Nanobody edits against a Nocardia DUF3558 domain-containing protein

Target sequence: MRTAVGAVVVAAVVSGCGGGESGSAQPTTTTRDLEKIIVFNVCSELGDDALLEAGLDPATKRVLTDPPTGVSTWRVCNWKSLDNRYGVGSQRVDVFSTSHTLAETRVKESVTDLRDTTVGNRPGLIFREKNDPEACYVAFEAEQGMFEVAATWLSDEDNRTGDQCDLAAQYAAALEPNLPK

Starting nanobody, numbered sequentially like the target: QVQLQESGGGLVQAGGSLRLSCAASGGTLSEYVMAWFRQAPGKAREFAAGISSSGGSTDYEDSVKGRFTISRDNAKNTMYLQMNSLKPEDTAVYYCAAAFRRGIYDPSPLSEYGYWGKGTQVTVSS

Computed backbone of the complex, before any changes:
């Protein structure tokens, strides 16, 4: 069994390489050099006012990926919901900043239930992953690559309401104005 | 933030075995894809082995397949690399690395991994 991380060379091939290859029918593509892309740091640059307006508690920040130096293809933090504004029950909302793209997401093997959406005026995707059945992801385009938002319930108790994909979409829409184009 | 610490390196004769450990603190490893990278003297750091957040999938660089086994124990917040049939060319500093489980598309590039240990030396005598 090869990697379950859902990473496939196909996504890198879609990003392409700017160098010319000869002798085959393969298309010439431009490769994005992820080692040179600096992603917006949602963990430090998404301010308290933006989080509060989106219904998230800034005091509950949890850092999942934010190395202190160097290039990273992801920066990821999450926060607890402030209240029940989008549905009964507490959620933890993940915000992913990445140099990977919607095109790469479409071909990721672990992605399921994928459909198109719009977040603000940005092209986006809604999807689930087969290794994370408790979350739904809303991704949307940015010049750096994309952003993703997911909402996960904090408890398995029967008191929760609301569709996970709708919750993620509502948080994404609320956050989008404060995320770089 | 997650912090990673390797242990288990050392000097071993060719044909021997070592088991490396990578312990995590400040975060929960079950949220991370983990990998071992290695850097031989004068060479670039290269992927050796990777393991999914659940442990259900693994990937290996061709030169270590069948000799190295990556595993993890999420309850102990630890990843392992069992290295058997060691060769002098396995001599390197071995680094554990972590990527948030949603952040990996290809296990081999360094930029997919946001957290790194400081490394442990493995020396295989000829």
């Amino acid at each position: 069994m090869r990697t379950a991380v859902g990473a496939v060379v196909v996504a890198a091939v879609v990003s392409g390489c700017g160098g010319g290859e000869s002798g085959s029918a393969q298309p010439t593509t431009t490769t994005r050099d992820l080692e040179k892309i600096i992603v917006f740091n949602v963990c430090s640059e998404l301010g308290d006012d933006a989080l509060l307006e989106a219904g998230l508690d800034p005091a509950t920040k949890r850092v999942l990926t934010d190395p202190p130096t160097g290039v990273s293809t992801w920066r990821v933090c999450n926060w607890k919901s402030l209240d029940n504004r989008y549905g009964v029950g507490s959620q933890r909302v993940d915000v992913f900043s990445t140099s990977h793209t919607l095109a790469e997401t479409r071909v990721k093997e672990s992605v399921t239930d994928l459909r198109d959406t719009t977040v603000g005026n940005r092209p986006g995707l809604i999807f689930r992953e087969k290794n994370d059945p408790e979350a739904c992801y809303v991704a949307f385009e940015a010049e750096q690559g994309m952003f993703e938002v997911a909402a996960t319930w904090l408890s398995d108790e029967d008191n929760r309401t609301g569709d996970q994909c709708d919750l993620a979409a509502q948080y994404a829409a609320a956050l989008e104005p404060n995320l770089p184009k | 933030q997650v912090q990673l610490q390797e242990s288990g390196g050392g000097l071993v004769q060719a044909g021997g075995s070592l088991r490396l450990s990578c312990a995590a603190s400040g975060g929960t490893l079950s949220e991370y894809v983990m990998a071992w990278f290695r850097q031989a003297p004068g060479k670039a750091r290269e992927f050796a082995a990777g393991i999914s957040s659940s442990g259900g999938s693994t990937d290996y660089e061709d030169s270590v397949k069948g000799r190295f086994t990556i595993s993890r124990d999420n309850a102990k917040n630890t990843m392992y690399l069992q290295m058997n049939s060691l060769k002098p060319e396995d001599t390197a500093v071995y680094y554990c690395a972590a990527a948030f489980r949603r952040g990996i598309y290809d296990p081999s590039p360094l930029s997919e991994y946001g957290y790194w240990g400081k490394g442990t030396q493995v020396t295989v005598s000829s």

All structures and binding outcomes here are computed predictions, and none has been measured.

1. The first candidate combines p.Glu31Gln in CDR1 with p.Ser111Ile in CDR3 and scores below the starting design. Originally, Glu31 forms a salt bridge with target Arg62, and Ser111 hydrogen-bonds to target Glu35 and Thr73. The edits remove a charge and a hydroxyl, and either could matter, but the candidate has no reliable pose to inspect.

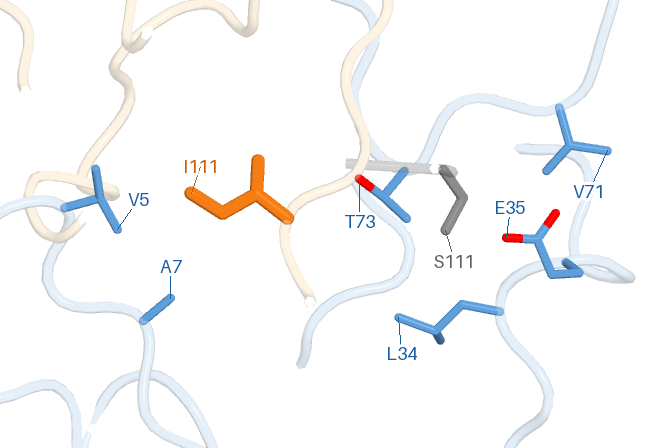
The p.Ser111Ile edit overlaid on the earlier pose near target Glu35 and Thr73, with the old side chain gray, the new one orange and target residues blue. Here and below, any dashes link polar atoms that lie close in one sampled model; the text follows the consensus of the predictions, so the two can differ.

2. Together, p.Gly103Ile and p.Glu112Asp in CDR3 give a large predicted gain. Ile103 keeps glycine's backbone hydrogen bond to target Trp74 and adds packing against that residue. Glu112 bonded only to target His100, whereas the shorter Asp112, in a shifted pose, bonds to target Thr73, Trp74 and His100 and packs against both rings. Either edit could be responsible, and both enter the working design.

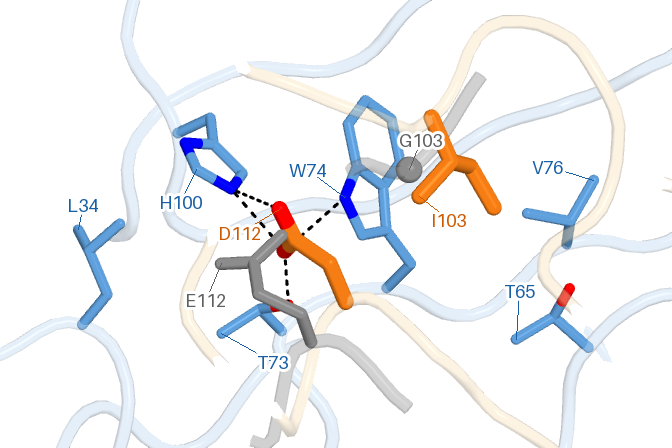
The p.Gly103Ile and p.Glu112Asp edits near target Thr73, Trp74 and His100.

3. With p.Asp112Ile, the candidate scores far below the working design. No dependable pose emerges. Isoleucine cannot reproduce the aspartate's side-chain hydrogen bonds at target Thr73, Trp74 and His100, which suggests that this site needs a polar partner as well as packing.

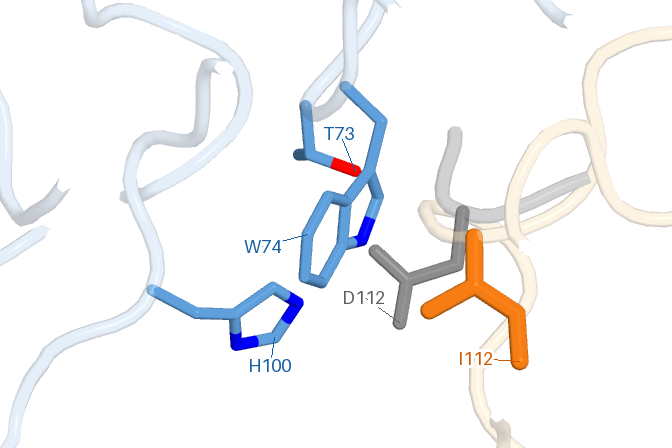
The p.Asp112Ile edit overlaid on the earlier pose beside target Thr73, Trp74 and His100.

4. Pairing p.Arg101Ile with p.Tyr115Leu, both in CDR3, brings a large predicted loss. Arg101 had a salt bridge to target Asp132, while Ile101 finds no lasting contact. Tyr115 rested against target Thr65, while Leu115 only grazes target Leu64. The pose moves, and binder Ile103 loses its backbone bond to target Trp74.

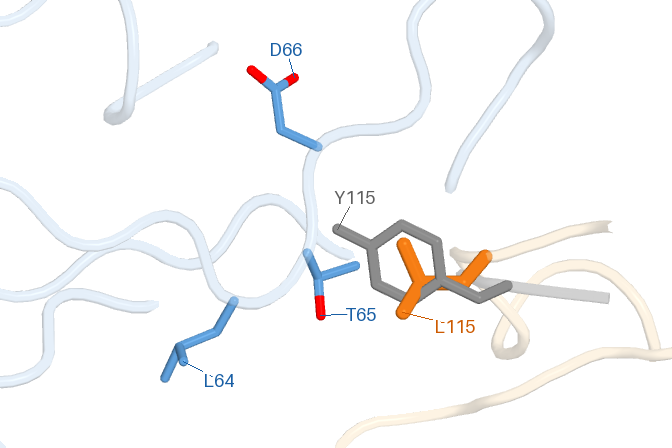
The p.Tyr115Leu edit near target Leu64, Thr65 and Asp66.

5. On its own, p.Tyr115Leu scores about level with the working design and is not kept. Leucine again just brushes target Leu64, and in the shifted pose binder Gln1 gains packing on target Asp66. The tyrosine ring seems dispensable, so the previous loss probably came from removing Arg101 and its salt bridge.

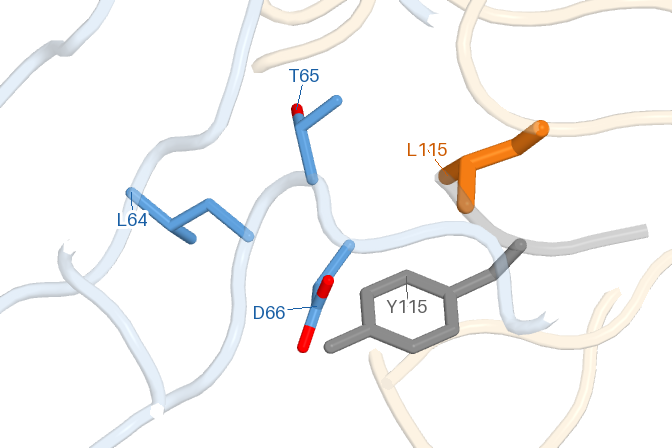
The p.Tyr115Leu edit alone, beside target Leu64, Thr65 and Asp66.

6. A large predicted loss follows p.Gly114Val in CDR3. Gly114 makes only glancing contact with target Thr65 and Pro67, and the candidate's pose is uncertain, so contacts do not explain the result. A branched side chain may lack room here, or the loop may need glycine's backbone freedom.

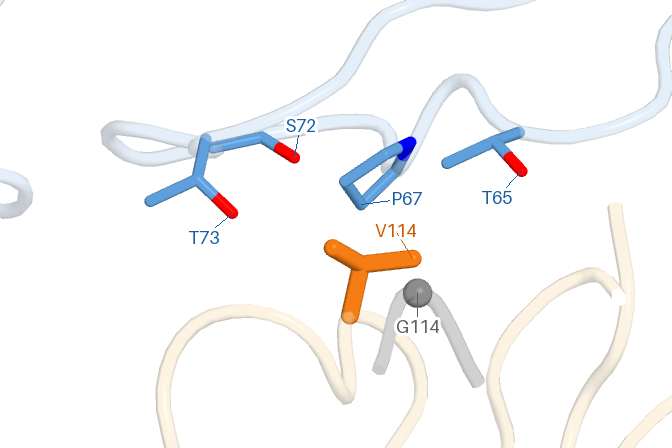
The p.Gly114Val edit near target Thr65 and Pro67.

7. The candidate carrying p.Tyr105Leu and p.Tyr115Lys scores far below the working design. In CDR3, Tyr105 normally lies against target Trp74, His100, Glu104 and Lys108 and hydrogen-bonds to target Thr105. Leucine offers neither the ring nor the hydroxyl, which makes it the likelier cause. However, no trustworthy pose is found, and putting a charge where Tyr115 met target Thr65 could also contribute.

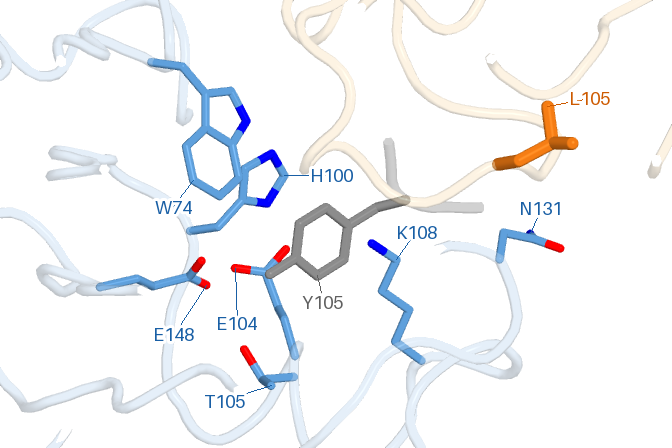
The p.Tyr105Leu edit overlaid on the earlier pose among target Trp74, His100, Glu104, Thr105 and Lys108.

8. For p.Ile103Trp with p.Ser111Gln, the result is a large predicted loss. Trp103 extends its packing beyond target Trp74 to Leu64, Thr65, Val76 and Phe96. Gln111 keeps serine's backbone bonds to target Thr73 and hydrogen-bonds to target Glu35. But the pose shifts, binder Phe100 leaves target Val76 and Phe96, and binder Arg102 also leaves Phe96. The bulky indole may be displacing its neighbours, though the two edits cannot be separated.

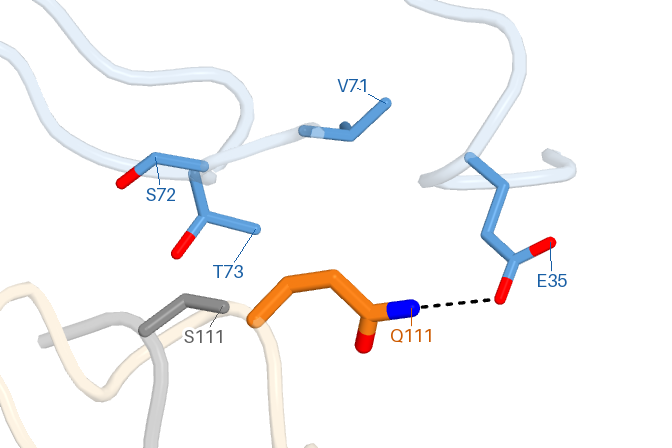
The p.Ser111Gln edit near target Glu35, Val71, Ser72 and Thr73.

9. In CDR1, p.Tyr32Glu scores far below the working design. Tyr32 hydrogen-bonds to the backbone of target Leu64, whereas Glu32 holds no stable contact. Binder Phe100 also loses target Val76, and binder Ile104 loses its backbone bond to target Lys108, although binder Arg102 gains packing on target Asp132. The tyrosine may therefore help position CDR3.

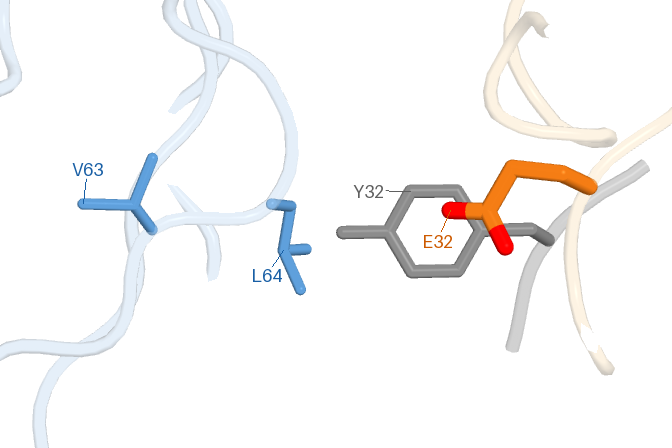
The p.Tyr32Glu edit beside target Val63 and Leu64.

10. Introducing p.Ile104Glu and p.Tyr105Asp into CDR3 produces a large predicted loss. The candidate cannot be placed with confidence. Ile104 had bonded to target Lys108 through its backbone, and Tyr105 had packed broadly around target Trp74 and His100. Losing the ring could be costly, as could bringing two carboxylates near target Glu104 and Glu148.

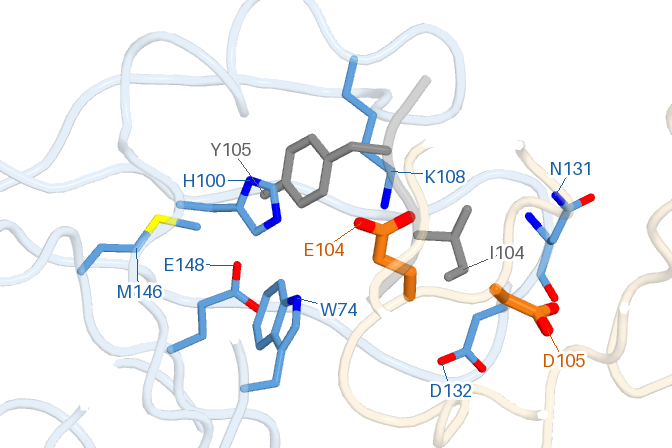
The p.Ile104Glu and p.Tyr105Asp edits overlaid on the earlier pose near target Trp74, His100, Lys108 and Glu148.

11. With p.Tyr32Ile, the score falls far below that of the working design. The pose is unreliable, but isoleucine has no side-chain donor for the backbone of target Leu64. Since both an acidic and an aliphatic replacement fare poorly, the position probably depends on tyrosine's ring, its hydroxyl or both.

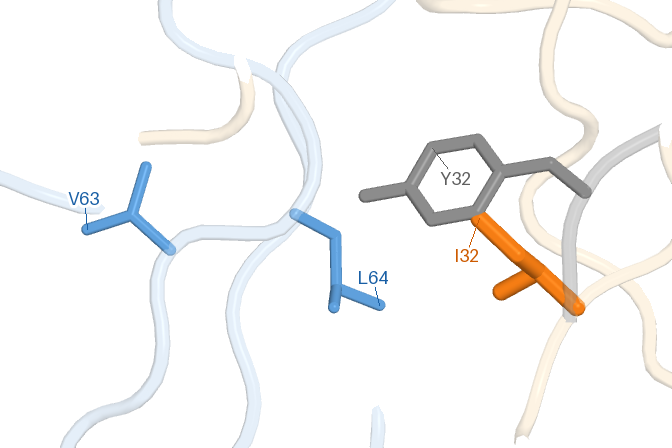
The p.Tyr32Ile edit beside target Val63 and Leu64.

12. The single edit p.Tyr115Asn yields a predicted gain. As the pose adjusts, tyrosine's packing on target Thr65 gives way to a hydrogen bond from Asn115 to the backbone of target Leu64. A small amide plausibly suits exposed strand backbone, offering a bond that leucine could not. Asn115 joins the working design.

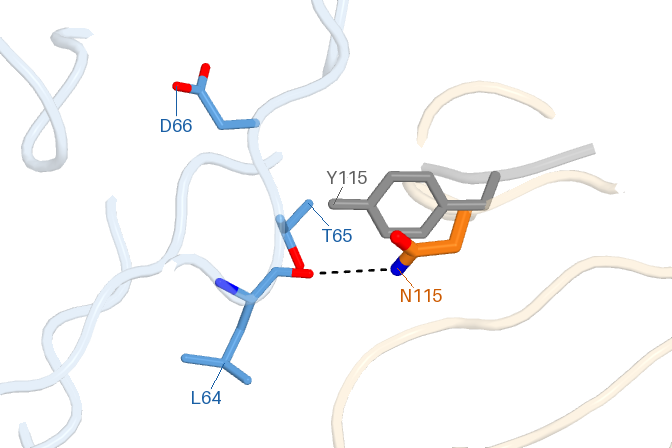
The p.Tyr115Asn edit near target Leu64, Thr65 and Asp66.

13. Combining p.Tyr105Trp and p.Pro107Phe in CDR3 leads to a large predicted loss. Trp105 still packs on target His100, Glu104 and Lys108, but lacks tyrosine's contact with target Trp74 and its bond to target Thr105. Pro107 touched target Ala4, while Phe107 has no consistent partner. The pose changes, breaking salt bridges from binder Glu31 to target Arg62 and from binder Arg101 to target Asp94. An oversized ring or the loss of proline's rigidity could be responsible.

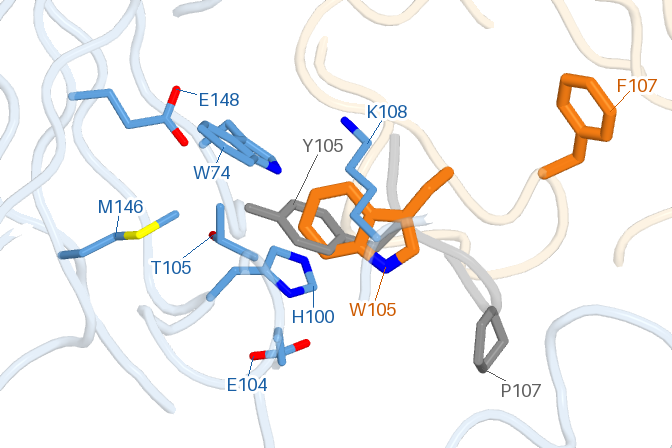
The p.Tyr105Trp and p.Pro107Phe edits, with target Trp74, His100, Glu104, Thr105 and Lys108.

14. The p.Ile103Met candidate scores about the same as the working design, which keeps its isoleucine. Methionine preserves the packing and backbone bond at target Trp74 and trades target Phe96 for Thr65. In the altered pose, binder Arg101 gains a bond to the backbone of target Asn131, while binder Glu31 loses target Arg62 and binder Phe100 loses target Val76 and Asp94. Either medium-sized hydrophobic residue seems acceptable here.

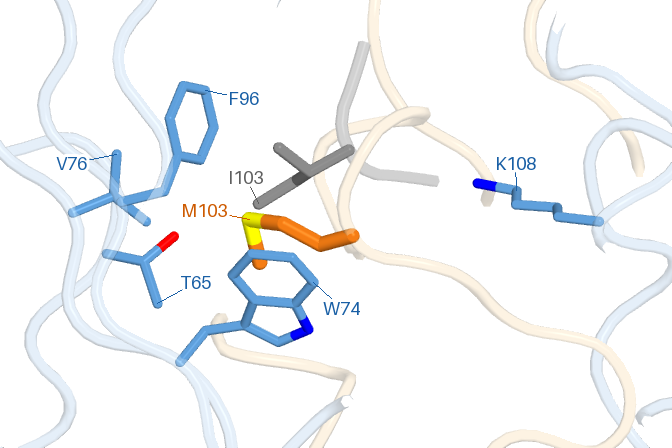
The p.Ile103Met edit among target Thr65, Trp74, Val76 and Phe96.

15. Tried again, now with Asn115 present, p.Asp112Ile gives a large predicted loss. Once more there is no credible pose, supporting the inference that the aspartate's hydrogen bonds to target Thr73, Trp74 and His100 anchor the loop.

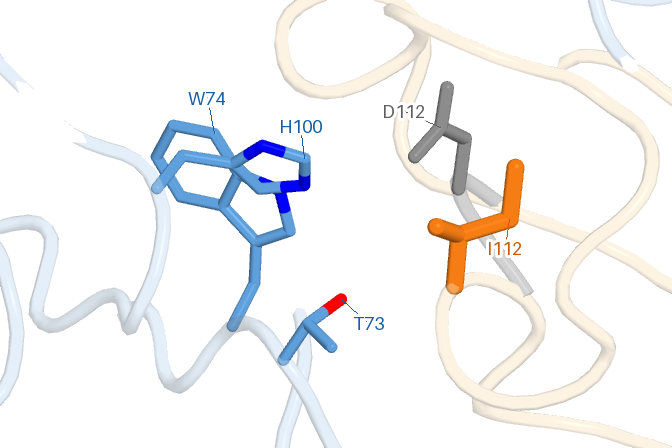
The p.Asp112Ile edit overlaid on the working design's pose at target Thr73, Trp74 and His100.

16. The p.Phe100Tyr edit in CDR3 scores above the working design and is kept. The ring retains its packing on target Leu64, Val76, Asp94 and Phe96, and the added hydroxyl bonds to target Asn78 and Asp94. Binder Arg101 gains a bond to target Thr152, while binder Ser111 loses one backbone bond to target Thr73. Tyrosine appears to suit a hydrophobic patch with a polar rim.

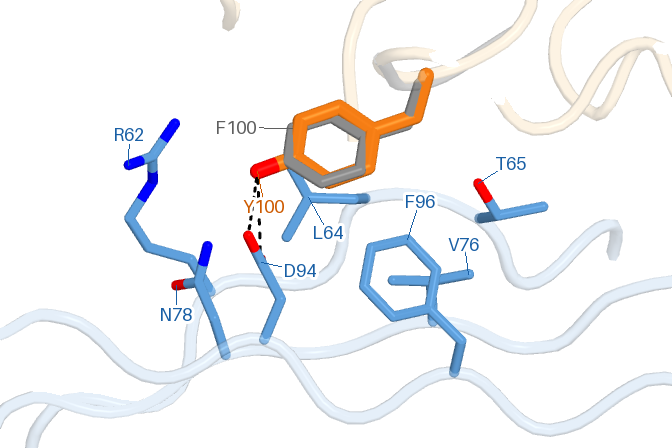
The p.Phe100Tyr edit among target Leu64, Val76, Asn78, Asp94 and Phe96.

The best design overall carries p.Phe100Tyr, p.Gly103Ile, p.Glu112Asp and p.Tyr115Asn. It scores far above the start and has a confidently predicted interface.

Final sequence: QVQLQESGGGLVQAGGSLRLSCAASGGTLSEYVMAWFRQAPGKAREFAAGISSSGGSTDYEDSVKGRFTISRDNAKNTMYLQMNSLKPEDTAVYYCAAAYRRIIYDPSPLSDYGNWGKGTQVTVSS

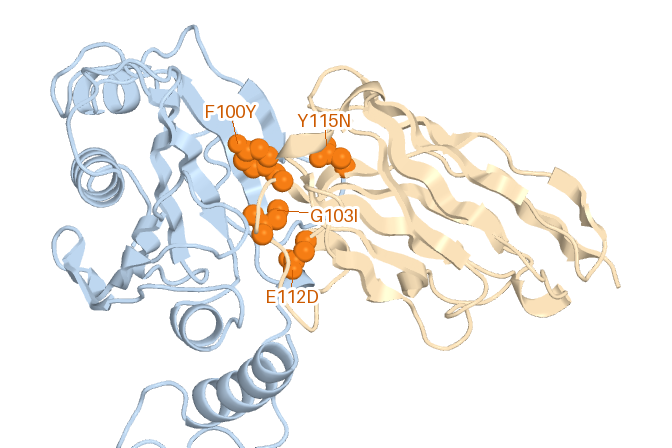
The final complex, with the target pale blue, the binder pale orange and the side chains that differ from the start as orange spheres.

The predictions favor a binder that uses CDR3 to cover the target's Trp74, Val76 and Phe96 while hydrogen-bonding around them. That means tyrosine at binder position 100, a medium-sized hydrophobic residue at 103 and aspartate at 112. Arg101 supplies a positive charge for target Asp94 and Asp132. Tyr105 and Ser111 also look worth keeping, although they were changed only in paired edits.

At the margins, the predictions favor Tyr32, Gly114 and Asn115, even though none is a prominent contact in the final model. They argue against replacing polar anchors with aliphatic side chains and, less certainly, against tryptophan at 103 or 105 and acids at 104 and 105. Extra bulk seems unhelpful when it costs neighbouring residues their contacts.